Client: The site on sarcosine oxidase subunit gamma combines an exposed strand edge with a helix that mixes charged and nonpolar side chains. How can one minibinder satisfy backbone hydrogen bonds, packing and charge together?

The target is: MADGSNMAGFEMAAYDCSILQLEGWDGAMAQFEVVLNRMLGGPLPNKVGDTARHDDELVIRIAPRRFWLLCDGPPPVLDIDAELGCALQLGEGRIRLRLSGRGLKQVLERCVAADWETLGDGRAVQTGLDRMPVLLLRRSGFECDLLVPRSLSKGLMEWIADASAAAT

The starting binder is: MKSLKEQAREIVEKKISLKEKLELLDELARKNGGVLRMIFDEDGKNPKIKVLDPKDEDGESFSVEELRKNEKKN

Computed backbone of the complex, before any changes:
Amino acid sequence: MADGSNMAGFEMAAYDCSILQLEGWDGAMAQFEVVLNRMLGGPLPNKVGDTARHDDELVIRIAPRRFWLLCDGPPPVLDIDAELGCALQLGEGRIRLRLSGRGLKQVLERCVAADWETLGDGRAVQTGLDRMPVLLLRRSGFECDLLVPRSLSKGLMEWIADASAAAT
Amino acid sequence: MKSLKEQAREIVEKKISLKEKLELLDELARKNGGVLRMIFDEDGKNPKIKVLDPKDEDGESFSVEELRKNEKKN
């Protein structure tokens, strides 16, 4: 390992992402999930807030009948039987702000209304930072993603920087 | 043509808000296959902005204090 002089105690990085929203109709969820499992090649998240990774895509259950498929590139085209549910391209209206480093917990405790310690790895929660709606995805004890509306993302970065500077 | 470093410096020197500078730097990074990063020291202070060119690992960094010097708000 290098001497570590370039390792930051905390870092934010802004990545593009694409989101495909998948929603099943009331009364059709069991079959909808079977079809999605087959199309995506693996099990779906069970509880709201659970995630599952399939190759280079991440599936997040954001509501009882709704998933987000997070893609680094173009999302797949899924031919969903309209009697079961739908797929809606949300496009790049949100960005993925990745926060990482040994100082992550301290920064998040100043910034986020969610209980970081009880949010397990691979879990997501909808929450707020300074009245901005975000989806917080915990990747590990030292790494998370914030899914932020693109128009608000740079204000959020500024706010986090100011909140961090205010700490002594 | 102007280098990524020169384009980034031009943005830093504009008399616009920090938020607007971050937006322009993010667009610059994306056009060049890079990533807009904000990096804090071990104390969680002194944030610096870095726009990485995939071909230049060290890229130039700019402190947030520097970005705020020309900022006009109100």

Consultant: The starting binder pairs its first strand with target F10 to A14 and lays its second helix against target K154 and E158. All structures and binding effects here are computed from modelled interfaces, not measured. Each variant is built on and compared with the running best. Replaced residues are the binder's, and the partners they touch are the target's.

Client: R68, in the third helix, forms salt bridges with E158 and D162, while loop residue K73 has no stable partner. What do R68V and K73R do to engagement?

Consultant: They are predicted to weaken it greatly, leaving no reliable bound arrangement. Valine cannot pair with those acids, a plausible cause, though the replacements come together.

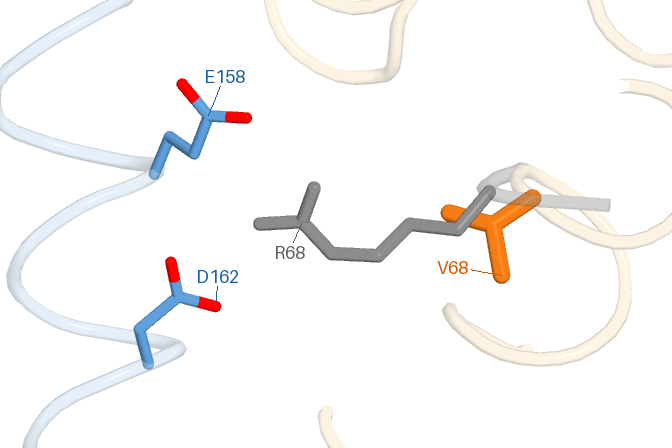
R68V beside target E158 and D162, with the old side chain gray, the new one orange and target residues blue. Only one of the repeated predictions is pictured each time, with dashes for its possible hydrogen bonds; some don't hold up in repeat predictions, and the text doesn't count them.

Client: I49, in the second strand, makes no lasting contact. Is I49V enhancing, neutral or detrimental?

Consultant: Enhancing, by prediction, so it is kept. Valine makes no lasting contact either, so the interface doesn't explain the gain.

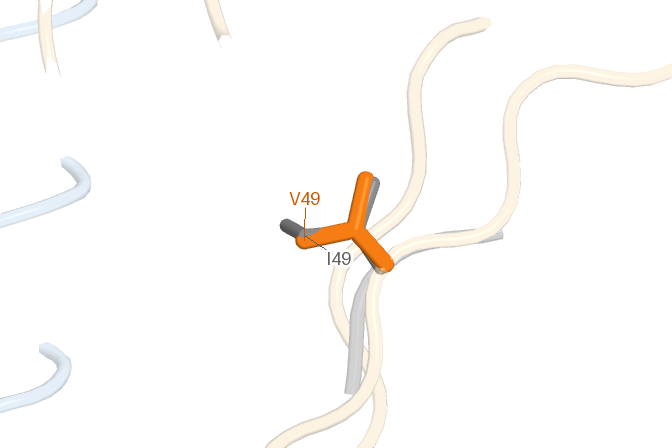
I49V, with no target residue near enough to draw.

Client: R37 pairs with E11. F40 hydrogen-bonds to F10's backbone and packs against F10, M12, A161 and S164. K45 touches T168, and R68 bridges its two acids. Would R37L, F40V, K45N and R68K bind any differently?

Consultant: Yes, far more weakly in the prediction, with no dependable pose. Losing a charge pair and shrinking a well-packed aromatic could both contribute.

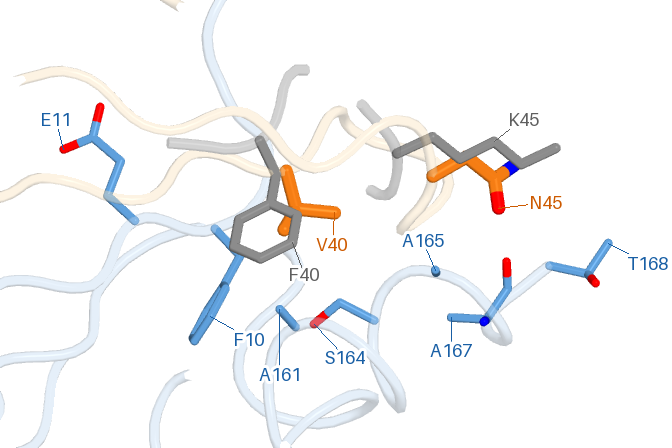
F40V and K45N near target F10, E11, A161, S164 and T168.

Client: Strand residue M38 hydrogen-bonds to M12's backbone and lies against M12, M157 and A161. True or false: M38I changes binding very little?

Consultant: False; predicted binding deteriorates sharply. Isoleucine keeps everything but A161. Its branch near the backbone may fit poorly between the target's strand and helix.

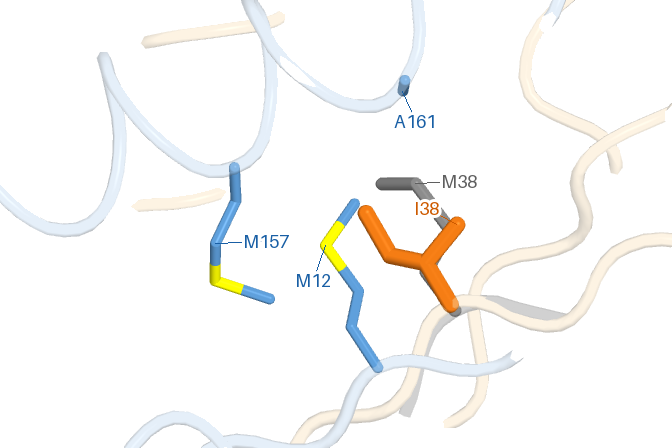
M38I among target M12, M157 and A161.

Client: In a loop, D41 makes a backbone hydrogen bond with G9, and N46 has no regular partner. Do D41P and N46D give a stronger or weaker binder?

Consultant: Stronger, as modelled, and both carry forward. P41 only grazes A8 and G9, but binder E42 now touches G9, F40 reaches I160, and K19 gains a hydrogen bond to E158 involving the backbone. Proline may steady the loop, though its effect isn't isolated.

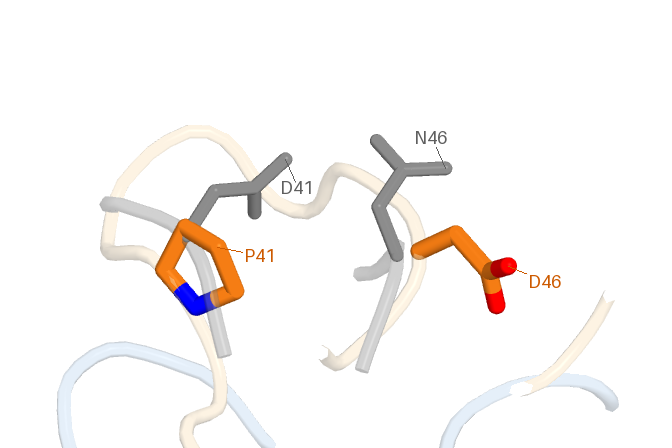
D41P and N46D, with no target residue near enough to draw.

Client: L18, in the second helix, rests on E158, and E65 has no consistent contact. Do L18F and E65K do anything to binding?

Consultant: Not really; they are predicted to be neutral, and the running best stands. F18 rests on E158 too, K65 finds no partner, and binder K19 loses its hydrogen bond.

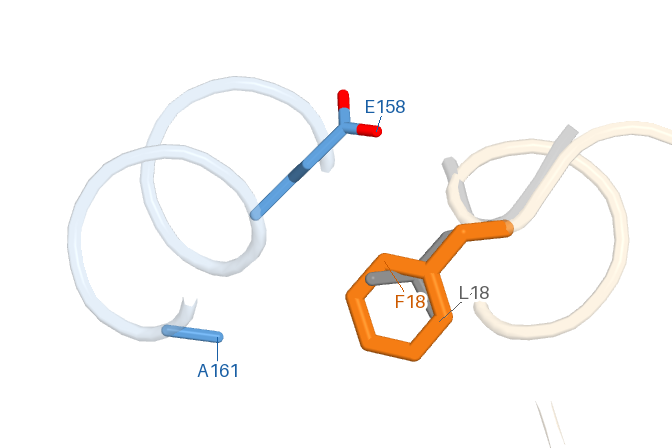
L18F beside target E158 and A161.

Client: E23 and D26 lie against K154, D26 with a salt bridge. M38 sits on M12, M157 and A161, and V64 brushes A161. What do you expect from E23D, D26P, M38T and V64Y?

Consultant: Much weaker predicted engagement. D23 pairs with K154, but P26 and Y64 have no steady contacts, and T38 retains only its backbone bond. Binder K19 and L22 also leave K154. Proline probably disturbs the helix, while threonine seems too short to pack.

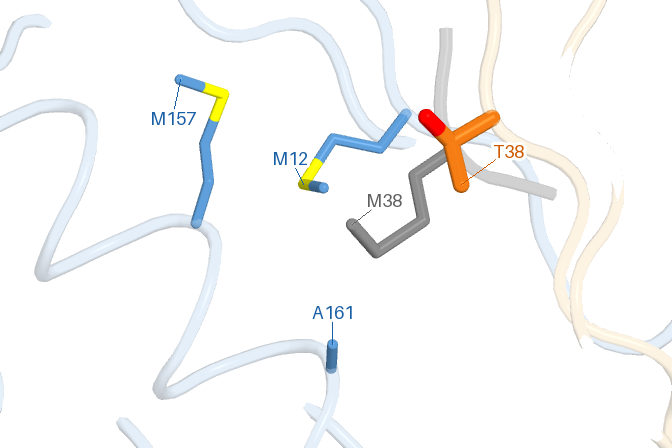
M38T among target M12, M157 and A161.

Client: L18 touches E158, K19 contacts K154, G155 and E158, and D26 pairs with K154. E60 has no steady partner. How would you classify L18F, K19E, D26Y and E60I?

Consultant: As enhancing in the model, making this the running best. Y26 packs against A14, I95 and K154 and hydrogen-bonds to D16. Binder E23 takes over the K154 salt bridge, and R30 gains one with E92. F18 stays on E158, I60 remains uninvolved, and E19 sits near the like-charged E158. Binder L36 and M38 lose some packing. Tyrosine's broad ring and polar tip plausibly suit this mixed patch, but the four share the credit.

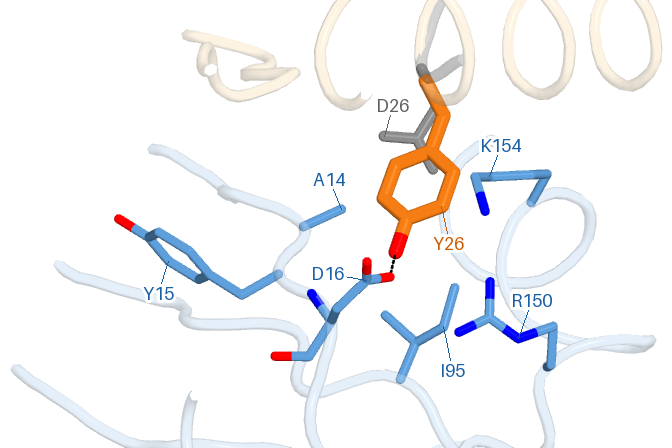
D26Y near target A14, D16, I95 and K154.

Client: E19 lies against K154 and G155, and E23 pairs with K154. Would E19V and E23P change binding?

Consultant: Yes, it is predicted to be far weaker. V19 moves to E158 and A161, P23 to M157, and binder L22 and Y26 lose K154. The helix appears displaced, perhaps through proline's distortion and the missing salt bridge.

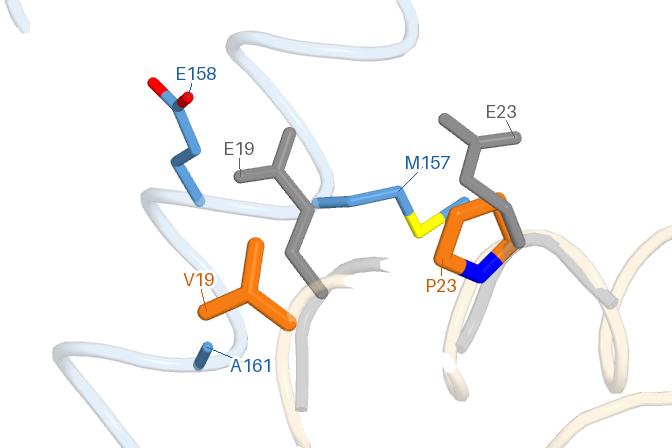
E19V and E23P near target M157, E158 and A161, with the old binder overlaid on the new pose.

Client: E23 pairs with K154, while R37 pairs with E11 and touches A13. True or false: E23W and R37V make little difference?

Consultant: False; computed binding deteriorates. W23 lies on S153 and M157, V37 hardly reaches the target's strand, and binder F18 and E19 shift. The new packing apparently cannot make up for two lost salt bridges.

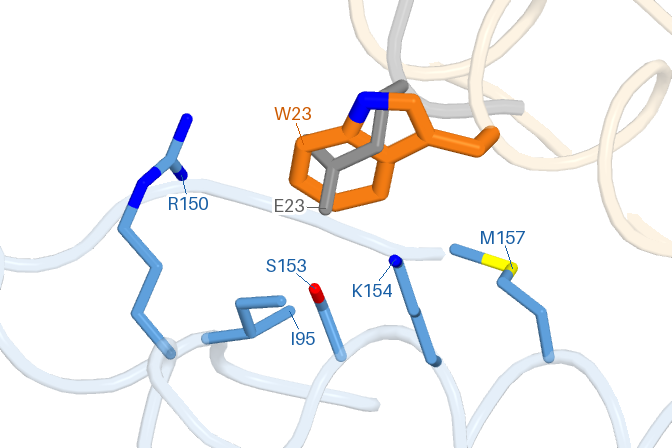
E23W near target S153, K154 and M157.

Client: F18 rests on E158 and L22 on K154. Stronger or weaker with F18L and L22E?

Consultant: Much weaker, by prediction. L18 keeps E158, while E22 touches K154 and hydrogen-bonds to the backbone of L156 and M157. Binder E23 and Y26 lose their K154 packing. Earlier designs tolerate L18, so a partly buried charge at 22 is the likelier cause.

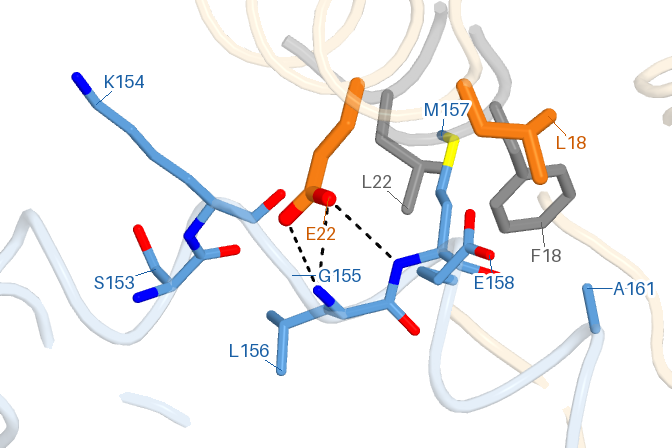
L22E and F18L near target K154, L156, M157 and E158.

Client: E19 and E23 flank K154, I39 touches E11, and E42 touches G9 and pairs with R102. Do E19Y, E23Y, I39P and E42F affect binding?

Consultant: Yes, they are expected to weaken it severely, and no credible pose emerges. Two salt bridges become impossible, and proline may distort the pairing strand.

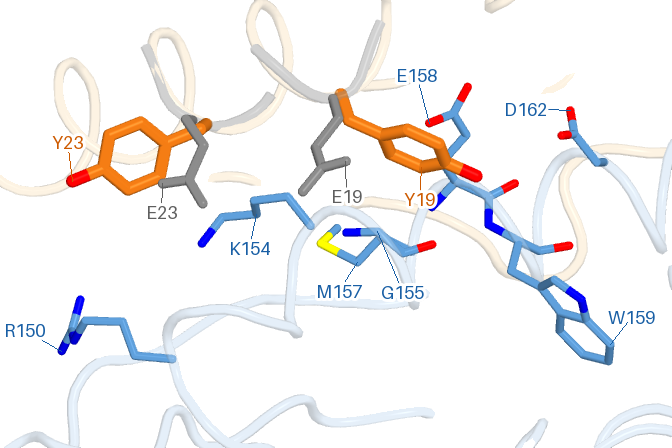
E19Y and E23Y near target K154, G155 and E158, with the variant overlaid on the earlier pose.

Client: R37 and I39 contact E11, F40 packs between the target's strand and helix, and R68 pairs with E158 and D162. What follows from R37T, I39Y, F40I and R68E?

Consultant: Far weaker predicted engagement, without a trustworthy pose. E68 would face two acids and position 40 loses its ring, but the causes can't be separated.

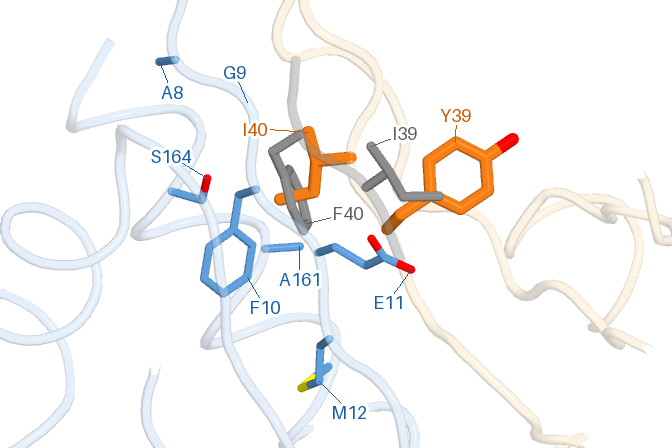
F40I and I39Y near target F10, E11, M12 and A161.

Client: M38 now packs against M12 and M157. Is M38L enhancing, neutral or detrimental?

Consultant: Detrimental, as computed. Leucine keeps M12 and the backbone bond but trades M157 for I160. Since isoleucine also fares poorly, methionine's flexible, unbranched shape probably matters.

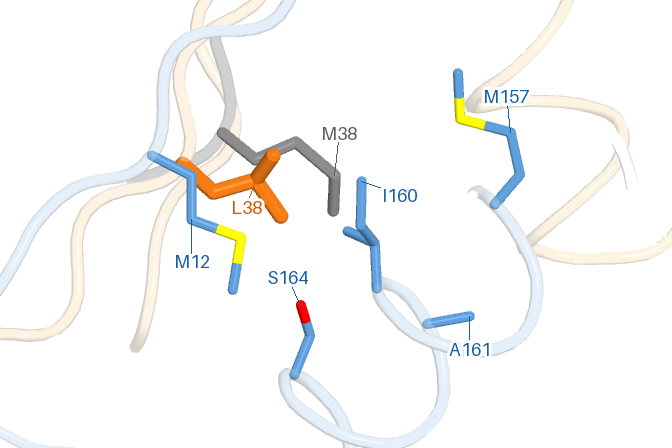
M38L among target M12, M157 and I160.

Client: L22 lies on K154, and E42 touches G9 and pairs with R102. Would L22I and E42Y bind differently?

Consultant: Yes, much more weakly in the model. I22 adds M157 and Y42 bonds to A8's backbone, but the R102 salt bridge goes, as do the binder's R30 link to E92 and P41 link to G9. Those polar losses may outweigh the additions.

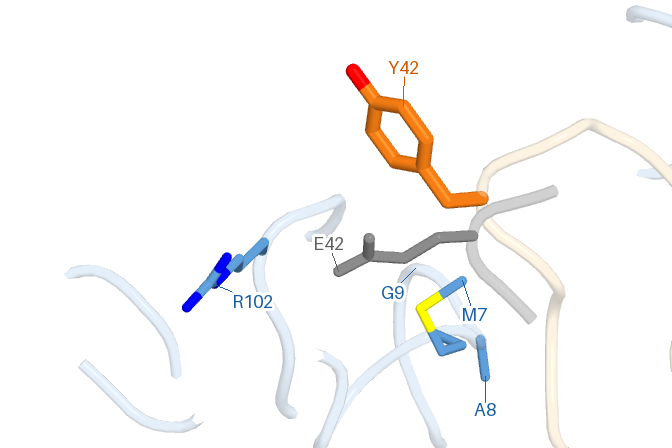
E42Y near target A8, G9 and R102.

Client: L22 touches K154, R30 pairs with D16 and E92, V35 rests on Y15, and E42 pairs with R102. True or false: L22Q, R30Q, V35I and E42Q change little?

Consultant: False; predicted binding falls steeply. Q22 moves to M157, Q30 hydrogen-bonds to D16, I35 keeps Y15, and Q42 touches A8. Neutral amides cannot replace the salt bridges, which probably contributes.

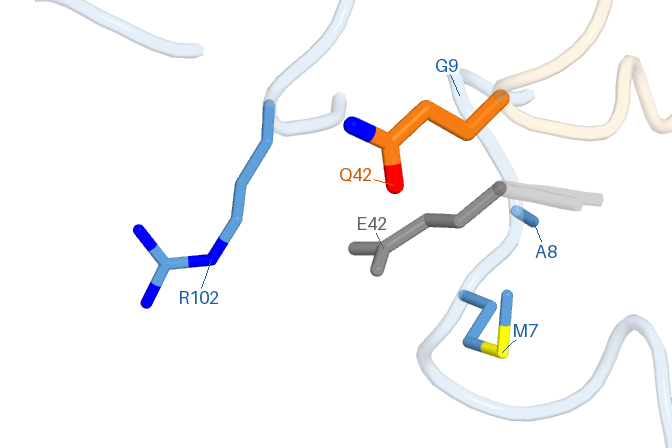
E42Q near target A8, G9 and R102.

Client: Which design is best overall, and what does this target want?

Consultant: The best carries L18F, K19E, D26Y, D41P, N46D, I49V and E60I, and is predicted to bind far better than the start.

Its sequence is: MKSLKEQAREIVEKKISFEEKLELLYELARKNGGVLRMIFPEDGKDPKVKVLDPKDEDGISFSVEELRKNEKKN

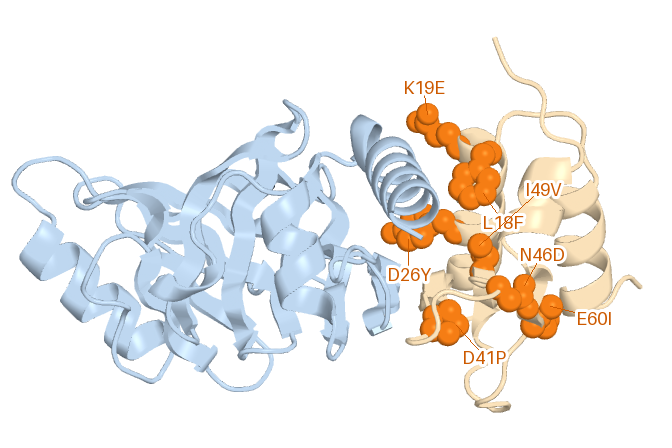
The whole final complex, with the target pale blue, the binder pale orange and changed side chains as orange spheres.

Consultant: The predictions favor a binder strand spanning 36 to 41 that pairs with target G9 to A14, with methionine at 38 and phenylalanine at 40 packing toward the target's helix. They favor binder L22, E23 and Y26 around target K154. Complementary charges surround this core: binder R30 with target D16 and E92, R37 with E11, E42 with R102, and R68 with E158 and D162.

They disfavor branched side chains at 38, smaller ones at 40, polar ones at 22, proline within the contacting helix or mid-strand, and removal of those paired charges. Only the preference at 38 is isolated by single replacements; the rest is inferred from combinations.